# Designing a minibinder for a Sporomusaceae C-GCAxxG-C-C family protein

A tryptophan sits on the first helix of our target, a C-GCAxxG-C-C family protein from Sporomusaceae. The site around it takes in charged and nonpolar helical residues and both ends of the chain. Facing it is a 65-residue minibinder. Every structure and binding outcome here is computed by a prediction model, and none is measured in an assay.

Target: MADAVQQWACERVHQCYWQNDWNCARTQLVLQCEAAQLSLPALWAEAMAGLHGAGGYGAQCGLVEGMLVFLGLQGAMSKESAEEISLRCRDFAAAFESRFGSLLCRKLRPQGFPEDGPSHACEMLTAQAVAFARQWLLAEKLQGKMD

Starting binder: NSSEERAKAMLAHIIATDKLADIFIKKGKEEAKKSGDPDIFKKIIEKAKEILDEFDEYFNEYLKR

Predicted complex (target, then binder):
Amino acid sequence: MADAVQQWACERVHQCYWQNDWNCARTQLVLQCEAAQLSLPALWAEAMAGLHGAGGYGAQCGLVEGMLVFLGLQGAMSKESAEEISLRCRDFAAAFESRFGSLLCRKLRPQGFPEDGPSHACEMLTAQAVAFARQWLLAEKLQGKMD
Amino acid sequence: NSSEERAKAMLAHIIATDKLADIFIKKGKEEAKKSGDPDIFKKIIEKAKEILDEFDEYFNEYLKR
Repeated sequence: MADAVQQWACERVHQCYWQNDWNCARTQLVLQCEAAQLSLPALWAEAMAGLHGAGGYGAQCGLVEGMLVFLGLQGAMSKESAEEISLRCRDFAAAFESRFGSLLCRKLRPQGFPEDGPSHACEMLTAQAVAFARQWLLAEKLQGKMD
Repeated sequence: NSSEERAKAMLAHIIATDKLADIFIKKGKEEAKKSGDPDIFKKIIEKAKEILDEFDEYFNEYLKR
């Protein structure tokens, strides 16, 4: 799983950045929906436009934002409560912070955002985060809890 | 395109792994209810993890060929 998900993420992120010119939040959301075989209405993907560190301010990373929106979409389709969705989002944010060191775009990109845009400066980080999110979803599913 | 073809194969494997995990979870719940053993679900999930690891290993060897 790790090698396969990482290779898939590397190729698809490259395409999303270079062929579609998408930001990290949209990329994360679209690729998670693709792997989950969830239909993603175009307006939802477009709504991610500002969620890259709060429009470039350097706040919460778009790789977190895109995953949180995915968890909300997946949870709504599965009729999870808002509380259940919120708990999953909190758990993912904690796992992301543990794996990558921060939730903040300004800390994850030590050189910041150059004026011409960092469209490819964080391509590898994005691929790692997309793959991590997939692995996190499988691990969550296999936690062994029975209702 | 060899890179694109590999990415499609990787995606197919990711999807298949998820579906297989769902099957193991569903079967594990059914067996736990049938047996009355509170630990059977956890045992089935641990076995499923081993099988999914072997599935991943087999897939990676296939791609090398």

Substitutions are always in the binder. Each mutant is compared with the baseline, the best design so far.

## E4D and N60M

Binder Glu4 has no steady contact, and Asn60 only grazes target Asp3 and Ala4. Can we work out what E4D with N60M does to recognition?

Prediction: Recognition looks essentially the same, and the baseline stays. Met60 packs against both target residues and Asp4 brushes target Gln15, with no net benefit.

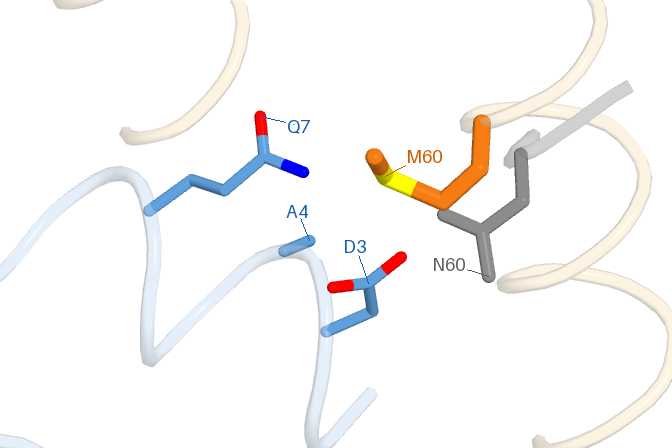
N60M beside target Asp3, Ala4 and Gln7, with the old side chain gray, the new one orange and target residues blue, as in every close-up. The close-ups each come from a single predicted structure, whose polar contacts are dashed; a bond that most other predictions lack is treated as absent in the text.

## L11F

Leu11, on the binder's first helix, packs against target Trp8, Glu34 and Ala35. How would L11F change engagement?

Prediction: Engagement weakens, so leucine stays. Phenylalanine keeps the same neighbours, but binder Ser3 loses its hydrogen bond to target Glu11. Perhaps the larger ring nudges the helix out of place.

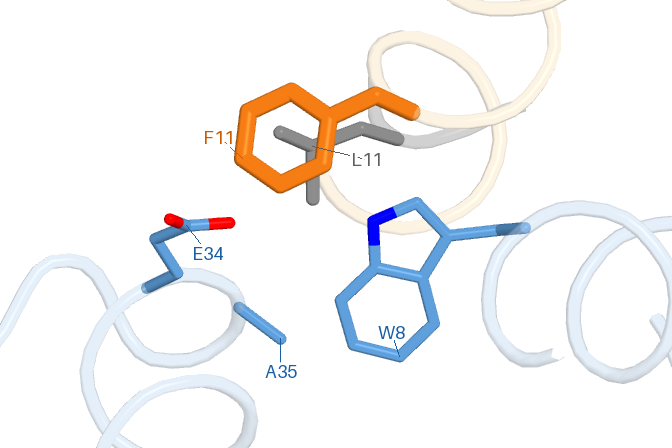
L11F with target Trp8, Glu34 and Ala35.

## F41Y and N60M

On the binder's second helix, Phe41 rests on the target's Gly144–Met146 loop, while Asn60 grazes target Asp3 and Ala4. How should we characterise F41Y with N60M?

Prediction: Favourable. Binding improves, and both enter the baseline. Tyr41 keeps the loop contacts, and Met60 packs against Asp3 and Ala4. A hydroxyl may suit exposed loop backbone, but tyrosine is never tested alone.

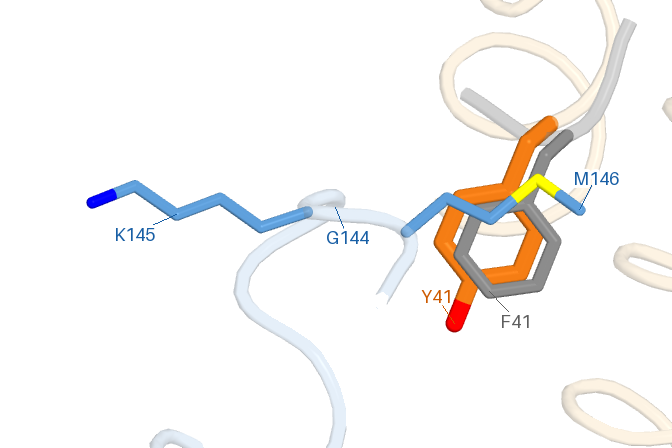
F41Y with target Gly144, Lys145 and Met146.

## L11A and I25F

Binder Leu11 meets target Trp8, Glu34 and Ala35, and Ile25 meets target Lys141 and Leu142. What happens to recognition with L11A and I25F?

Prediction: Recognition suffers badly, and neither is kept. Ala11 makes no steady contact, and Phe25 shifts to target Lys145. Lost nonpolar packing at either position could be responsible.

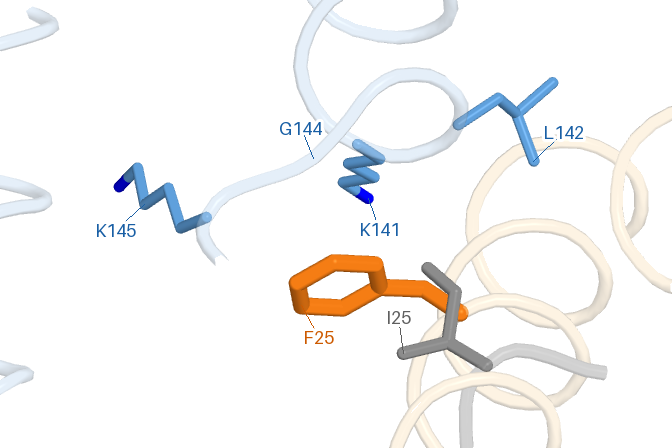
I25F with target Lys141, Leu142, Gly144 and Lys145.

## I25M

Binder Ile25 lies against target Lys141 and Leu142. How would I25M alone change engagement?

Prediction: Engagement weakens, so the baseline stands. Methionine keeps Lys141 but trades Leu142 for Gly144. Like phenylalanine, it seems to reach past the leucine, a natural nonpolar partner.

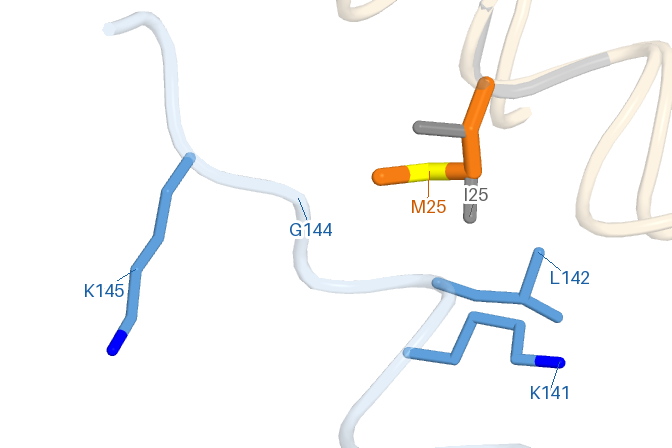
I25M with target Lys141, Leu142, Gly144 and Lys145.

## A7I

Binder Ala7 packs against target Glu11. What effect on binding do we expect from A7I?

Prediction: Favourable. Binding improves, and Ile7 joins the baseline. It reaches target Arg12 as well, while binder Arg6 gains a salt bridge to target Glu11. Charged side chains have nonpolar stems, which isoleucine probably covers better than alanine.

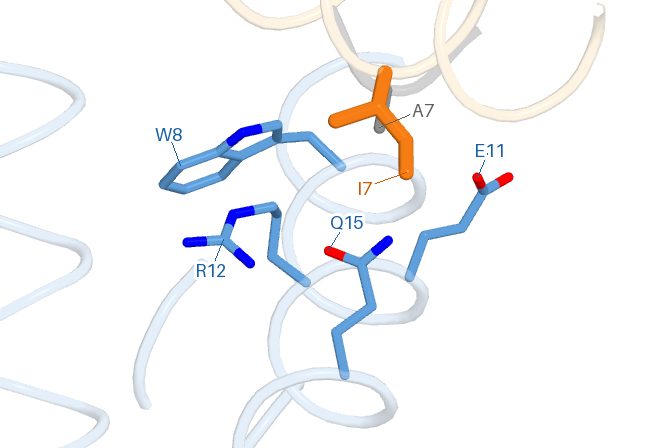
A7I with target Trp8, Glu11, Arg12 and Gln15.

## S3L and I15R

Binder Ser3 now just brushes target Glu11, and Ile15 packs against target Gln37. How do S3L and I15R affect recognition?

Prediction: Recognition is about the same, and the baseline stays. Leu3 packs against Glu11, while Arg15 keeps Gln37 and hydrogen-bonds to the backbone of target Glu34. Losing binder Arg6's salt bridge may offset those gains.

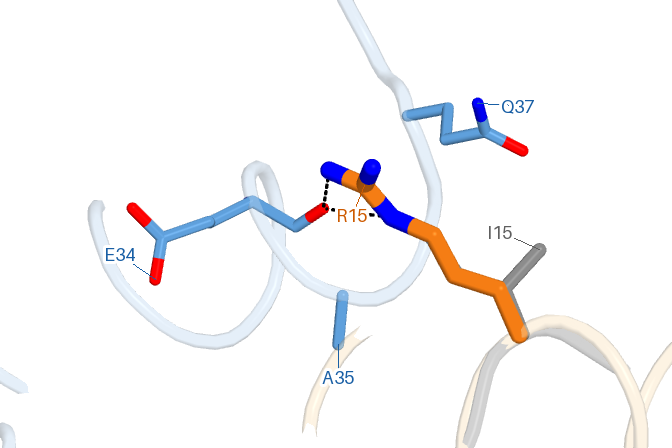
I15R with target Glu34, Ala35 and Gln37.

## L11F on the current baseline

Binder Leu11 still contacts target Trp8, Glu34 and Ala35. How would L11F change engagement now?

Prediction: Engagement weakens sharply, and leucine remains. Phe11 holds only Glu34. Aromatic rings can pack well together, but this one apparently fits poorly beside the tryptophan.

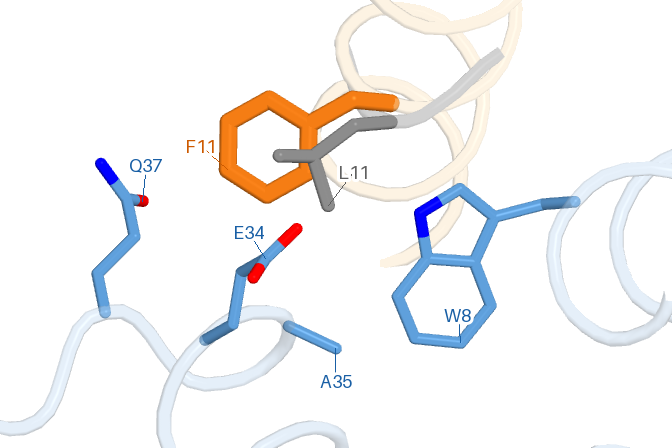
L11F with target Trp8, Glu34, Ala35 and Gln37.

## S3L, I15R and I25V

Binder Ser3 brushes target Glu11, Ile15 touches target Gln37, and Ile25 meets target Lys141 and Leu142. How would you characterise S3L, I15R and I25V together?

Prediction: Favourable. Binding improves, and all three are carried forward. Leu3 and Arg15 repeat their earlier contacts, and because that pair was neutral, valine makes the difference here. It keeps both partners, while binder Lys29 and Tyr41 gain hydrogen bonds to the backbone of target Lys145 and Leu142, respectively. The smaller side chain may let the target's tail settle closer.

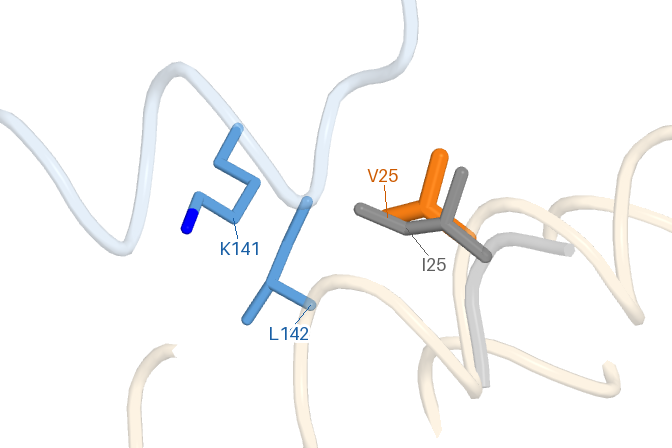
I25V with target Lys141 and Leu142.

## D18E, K49Q and D56E

Binder Asp18 forms a salt bridge with target Arg134 and a backbone hydrogen bond with Lys141. Binder Lys49 packs against target Leu142, and Asp56 hydrogen-bonds to the backbone of target Met1 and Asp3. What do D18E, K49Q and D56E do to recognition?

Prediction: Recognition hardly changes, and none is adopted. Glu18 keeps only the salt bridge, Gln49 grazes Leu142, and Glu56 adds a backbone bond to target Ala4. Either acid seems serviceable at 18 and 56.

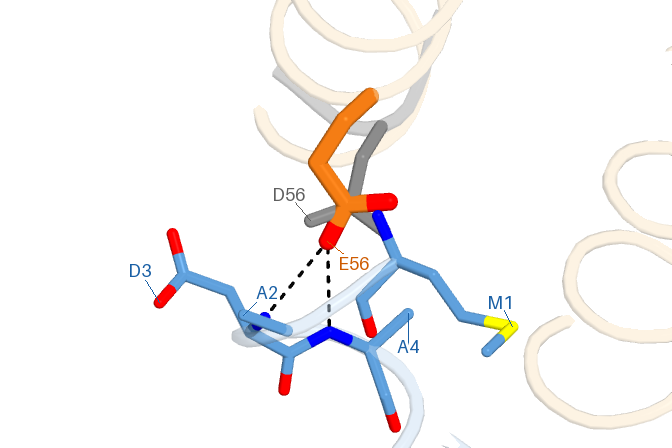
D56E with target Met1, Ala2, Asp3 and Ala4.

## A21S, I45R and D56N

Binder Ala21 skims target Leu138, Lys141 and Leu142, and Ile45 packs against Leu142. Binder Asp56 holds the backbone of target Met1 and Asp3, close to the latter's like charge. How would A21S, I45R and D56N change engagement?

Prediction: Engagement weakens, and the baseline stands. Ser21 hydrogen-bonds to Lys141 and Arg45 to the Leu142 backbone, but binder Val25 loses Leu142. Asn56 sheds the charge yet bonds only to target Ala4's backbone. New hydrogen bonds apparently fail to repay the losses, though no single substitution can be blamed.

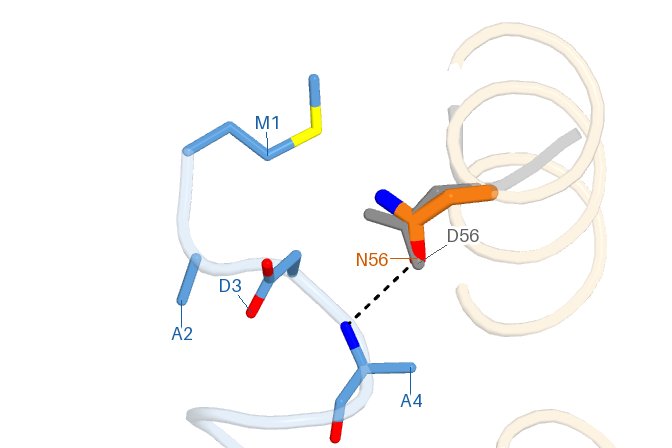
D56N with target Met1, Ala2, Asp3 and Ala4.

## A21Y, Y41L and L52I

Binder Ala21 lightly touches target Leu138, Lys141 and Leu142, and Leu52 skims target Met1 and Leu142. Binder Tyr41 hydrogen-bonds to the backbone of target Leu142 and Gly144. What should we expect from A21Y, Y41L and L52I?

Prediction: Unfavourable. Binding suffers, so none is kept. Tyr21 packs against Leu138 and Leu142, while binder Val25 loses both its partners. Leu41 touches the loop without hydrogen bonds, and Ile52 has no steady contact. Crowding at 21 and the missing hydroxyl are both plausible causes.

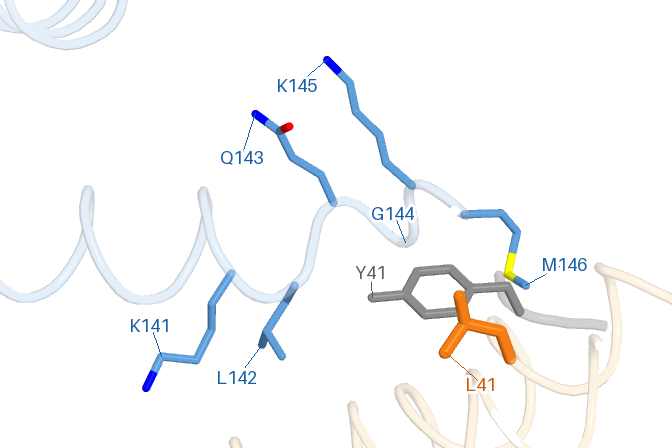
Y41L with target residues Lys141 through Met146.

## L3M, F59L and M60K

Binder Leu3 packs against target Glu11, Phe59 against target Ala4, and Met60 against target Asp3 and Ala4. How does recognition respond to L3M, F59L and M60K?

Prediction: Recognition suffers, and the baseline stays. Met3 and Leu59 keep their partners, while Lys60 moves to target Met1, forming no salt bridge with Asp3. Thinner packing around Ala4 may contribute.

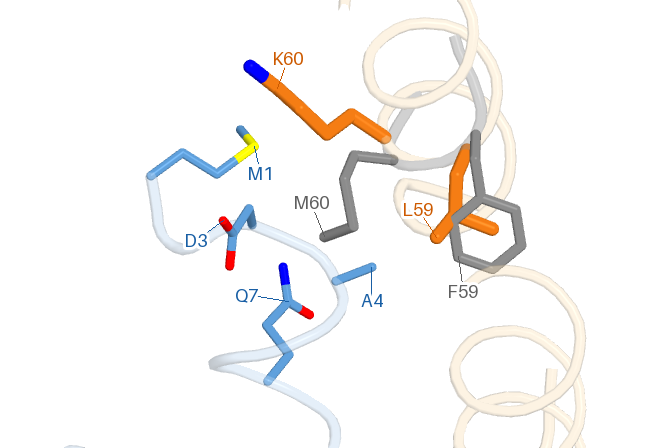
M60K and F59L with target Met1, Asp3, Ala4 and Gln7.

## M10L and D18E

Binder Met10 packs against target Gln7 and Trp8, while Asp18 engages target Arg134 and Lys141. How would M10L with D18E change engagement?

Prediction: Engagement is essentially unchanged, and neither is adopted. Leu10 keeps both partners and adds target Ala4, and Glu18 retains the Arg134 salt bridge. Similar chemistry seems to serve equally well.

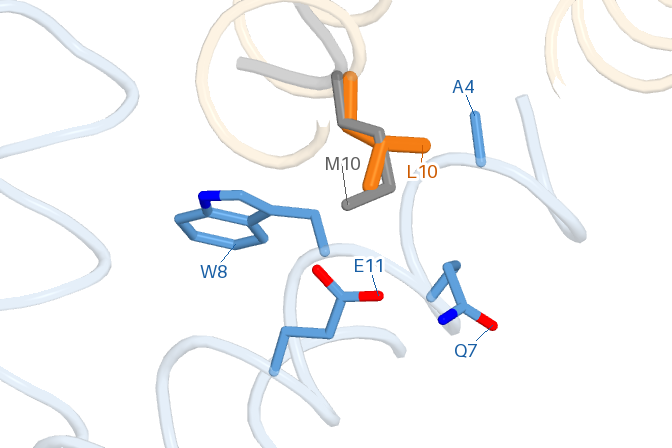
M10L with target Ala4, Gln7, Trp8 and Glu11.

## K29L

Binder Lys29 packs against target Gly144 and Met146 and hydrogen-bonds to the Lys145 backbone. How should we characterise K29L?

Prediction: Neutral. Binding is about the same, so lysine stays. Leucine touches only Met146, suggesting that the hydrogen bond is dispensable.

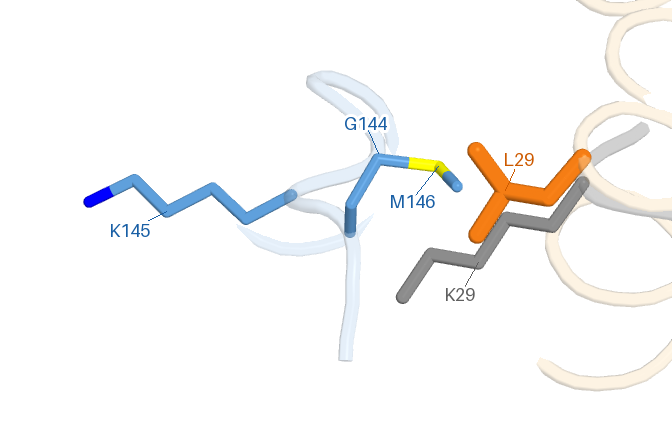
K29L with target Gly144, Lys145 and Met146.

## M10I

Binder Met10 lies against target Gln7 and Trp8. What does M10I do to recognition?

Prediction: Recognition suffers, and methionine stays. Isoleucine touches the same residues as leucine did, so that list cannot explain the difference. Branching next to the backbone may sit awkwardly here, and binder Leu3 does lose target Glu11.

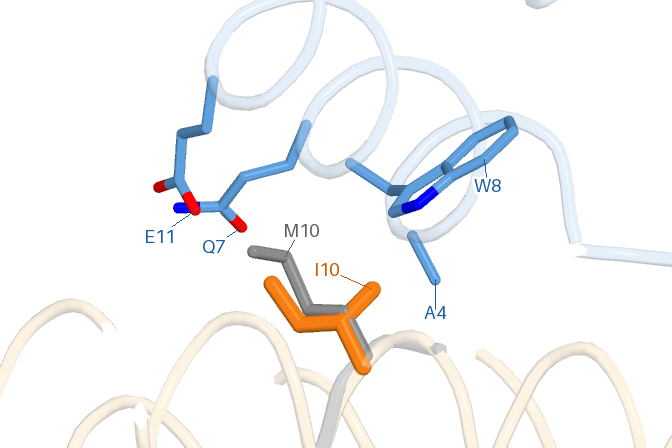
M10I with target Ala4, Gln7, Trp8 and Glu11.

## L3F and I14Y

Binder Leu3 packs against target Glu11, and Ile14 against target Val5 and Trp8. How would L3F with I14Y change engagement?

Prediction: Engagement weakens greatly, and neither is kept. Phe3 adds target Gln15, but Tyr14 loses Trp8, and binder Asp18 loses target Arg134 and Lys141. A bulky ring at 14 may push the helix away, although the pair is never separated.

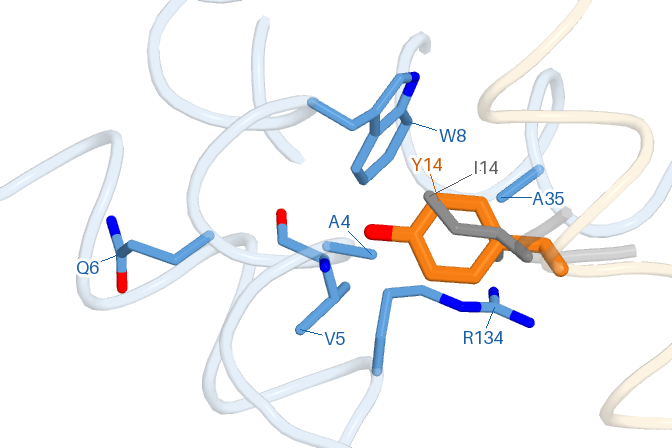
I14Y with target Ala4, Val5, Gln6, Trp8, Ala35 and Arg134.

## What this target wants from a binder

The best design carries S3L, A7I, I15R, I25V, F41Y and N60M. It is predicted to bind far better than the start, with a confidently modelled interface.

Final binder: NSLEERIKAMLAHIRATDKLADIFVKKGKEEAKKSGDPDIYKKIIEKAKEILDEFDEYFMEYLKR

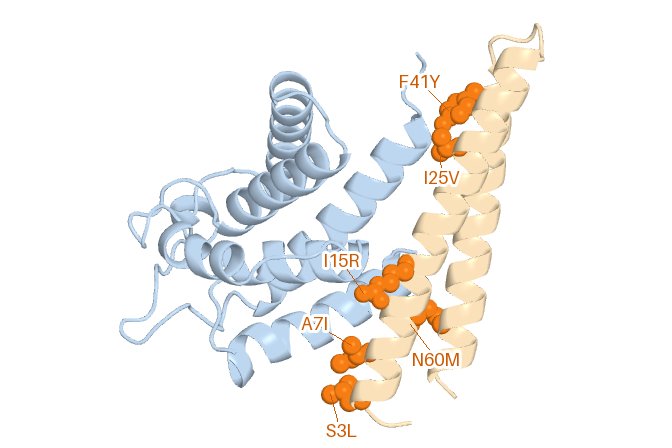
The final complex, with the target pale blue, the binder pale orange and side chains that differ from the start as orange spheres.

The predictions favour aliphatic side chains around target Trp8: methionine or leucine at binder position 10, leucine at 11 and isoleucine at 14. They also favour isoleucine at 7, covering target Glu11 and Arg12.

At the target's C-terminal end, they favour compact valine at binder position 25 against Lys141 and Leu142, with Tyr41 bonding to nearby backbone. Better-ranked designs also keep an acid at 18 for target Arg134, and an acid at 56 with Phe59 and Met60 at the target's N-terminus. Binder positions 3, 15 and 29 appear more tolerant.

The predictions argue against phenylalanine at 11, isoleucine at 10 and longer side chains at 25. With less certainty, because they come in combinations, they discourage alanine at 11, tyrosine at 14 and polar additions that disturb the packing on target Leu142.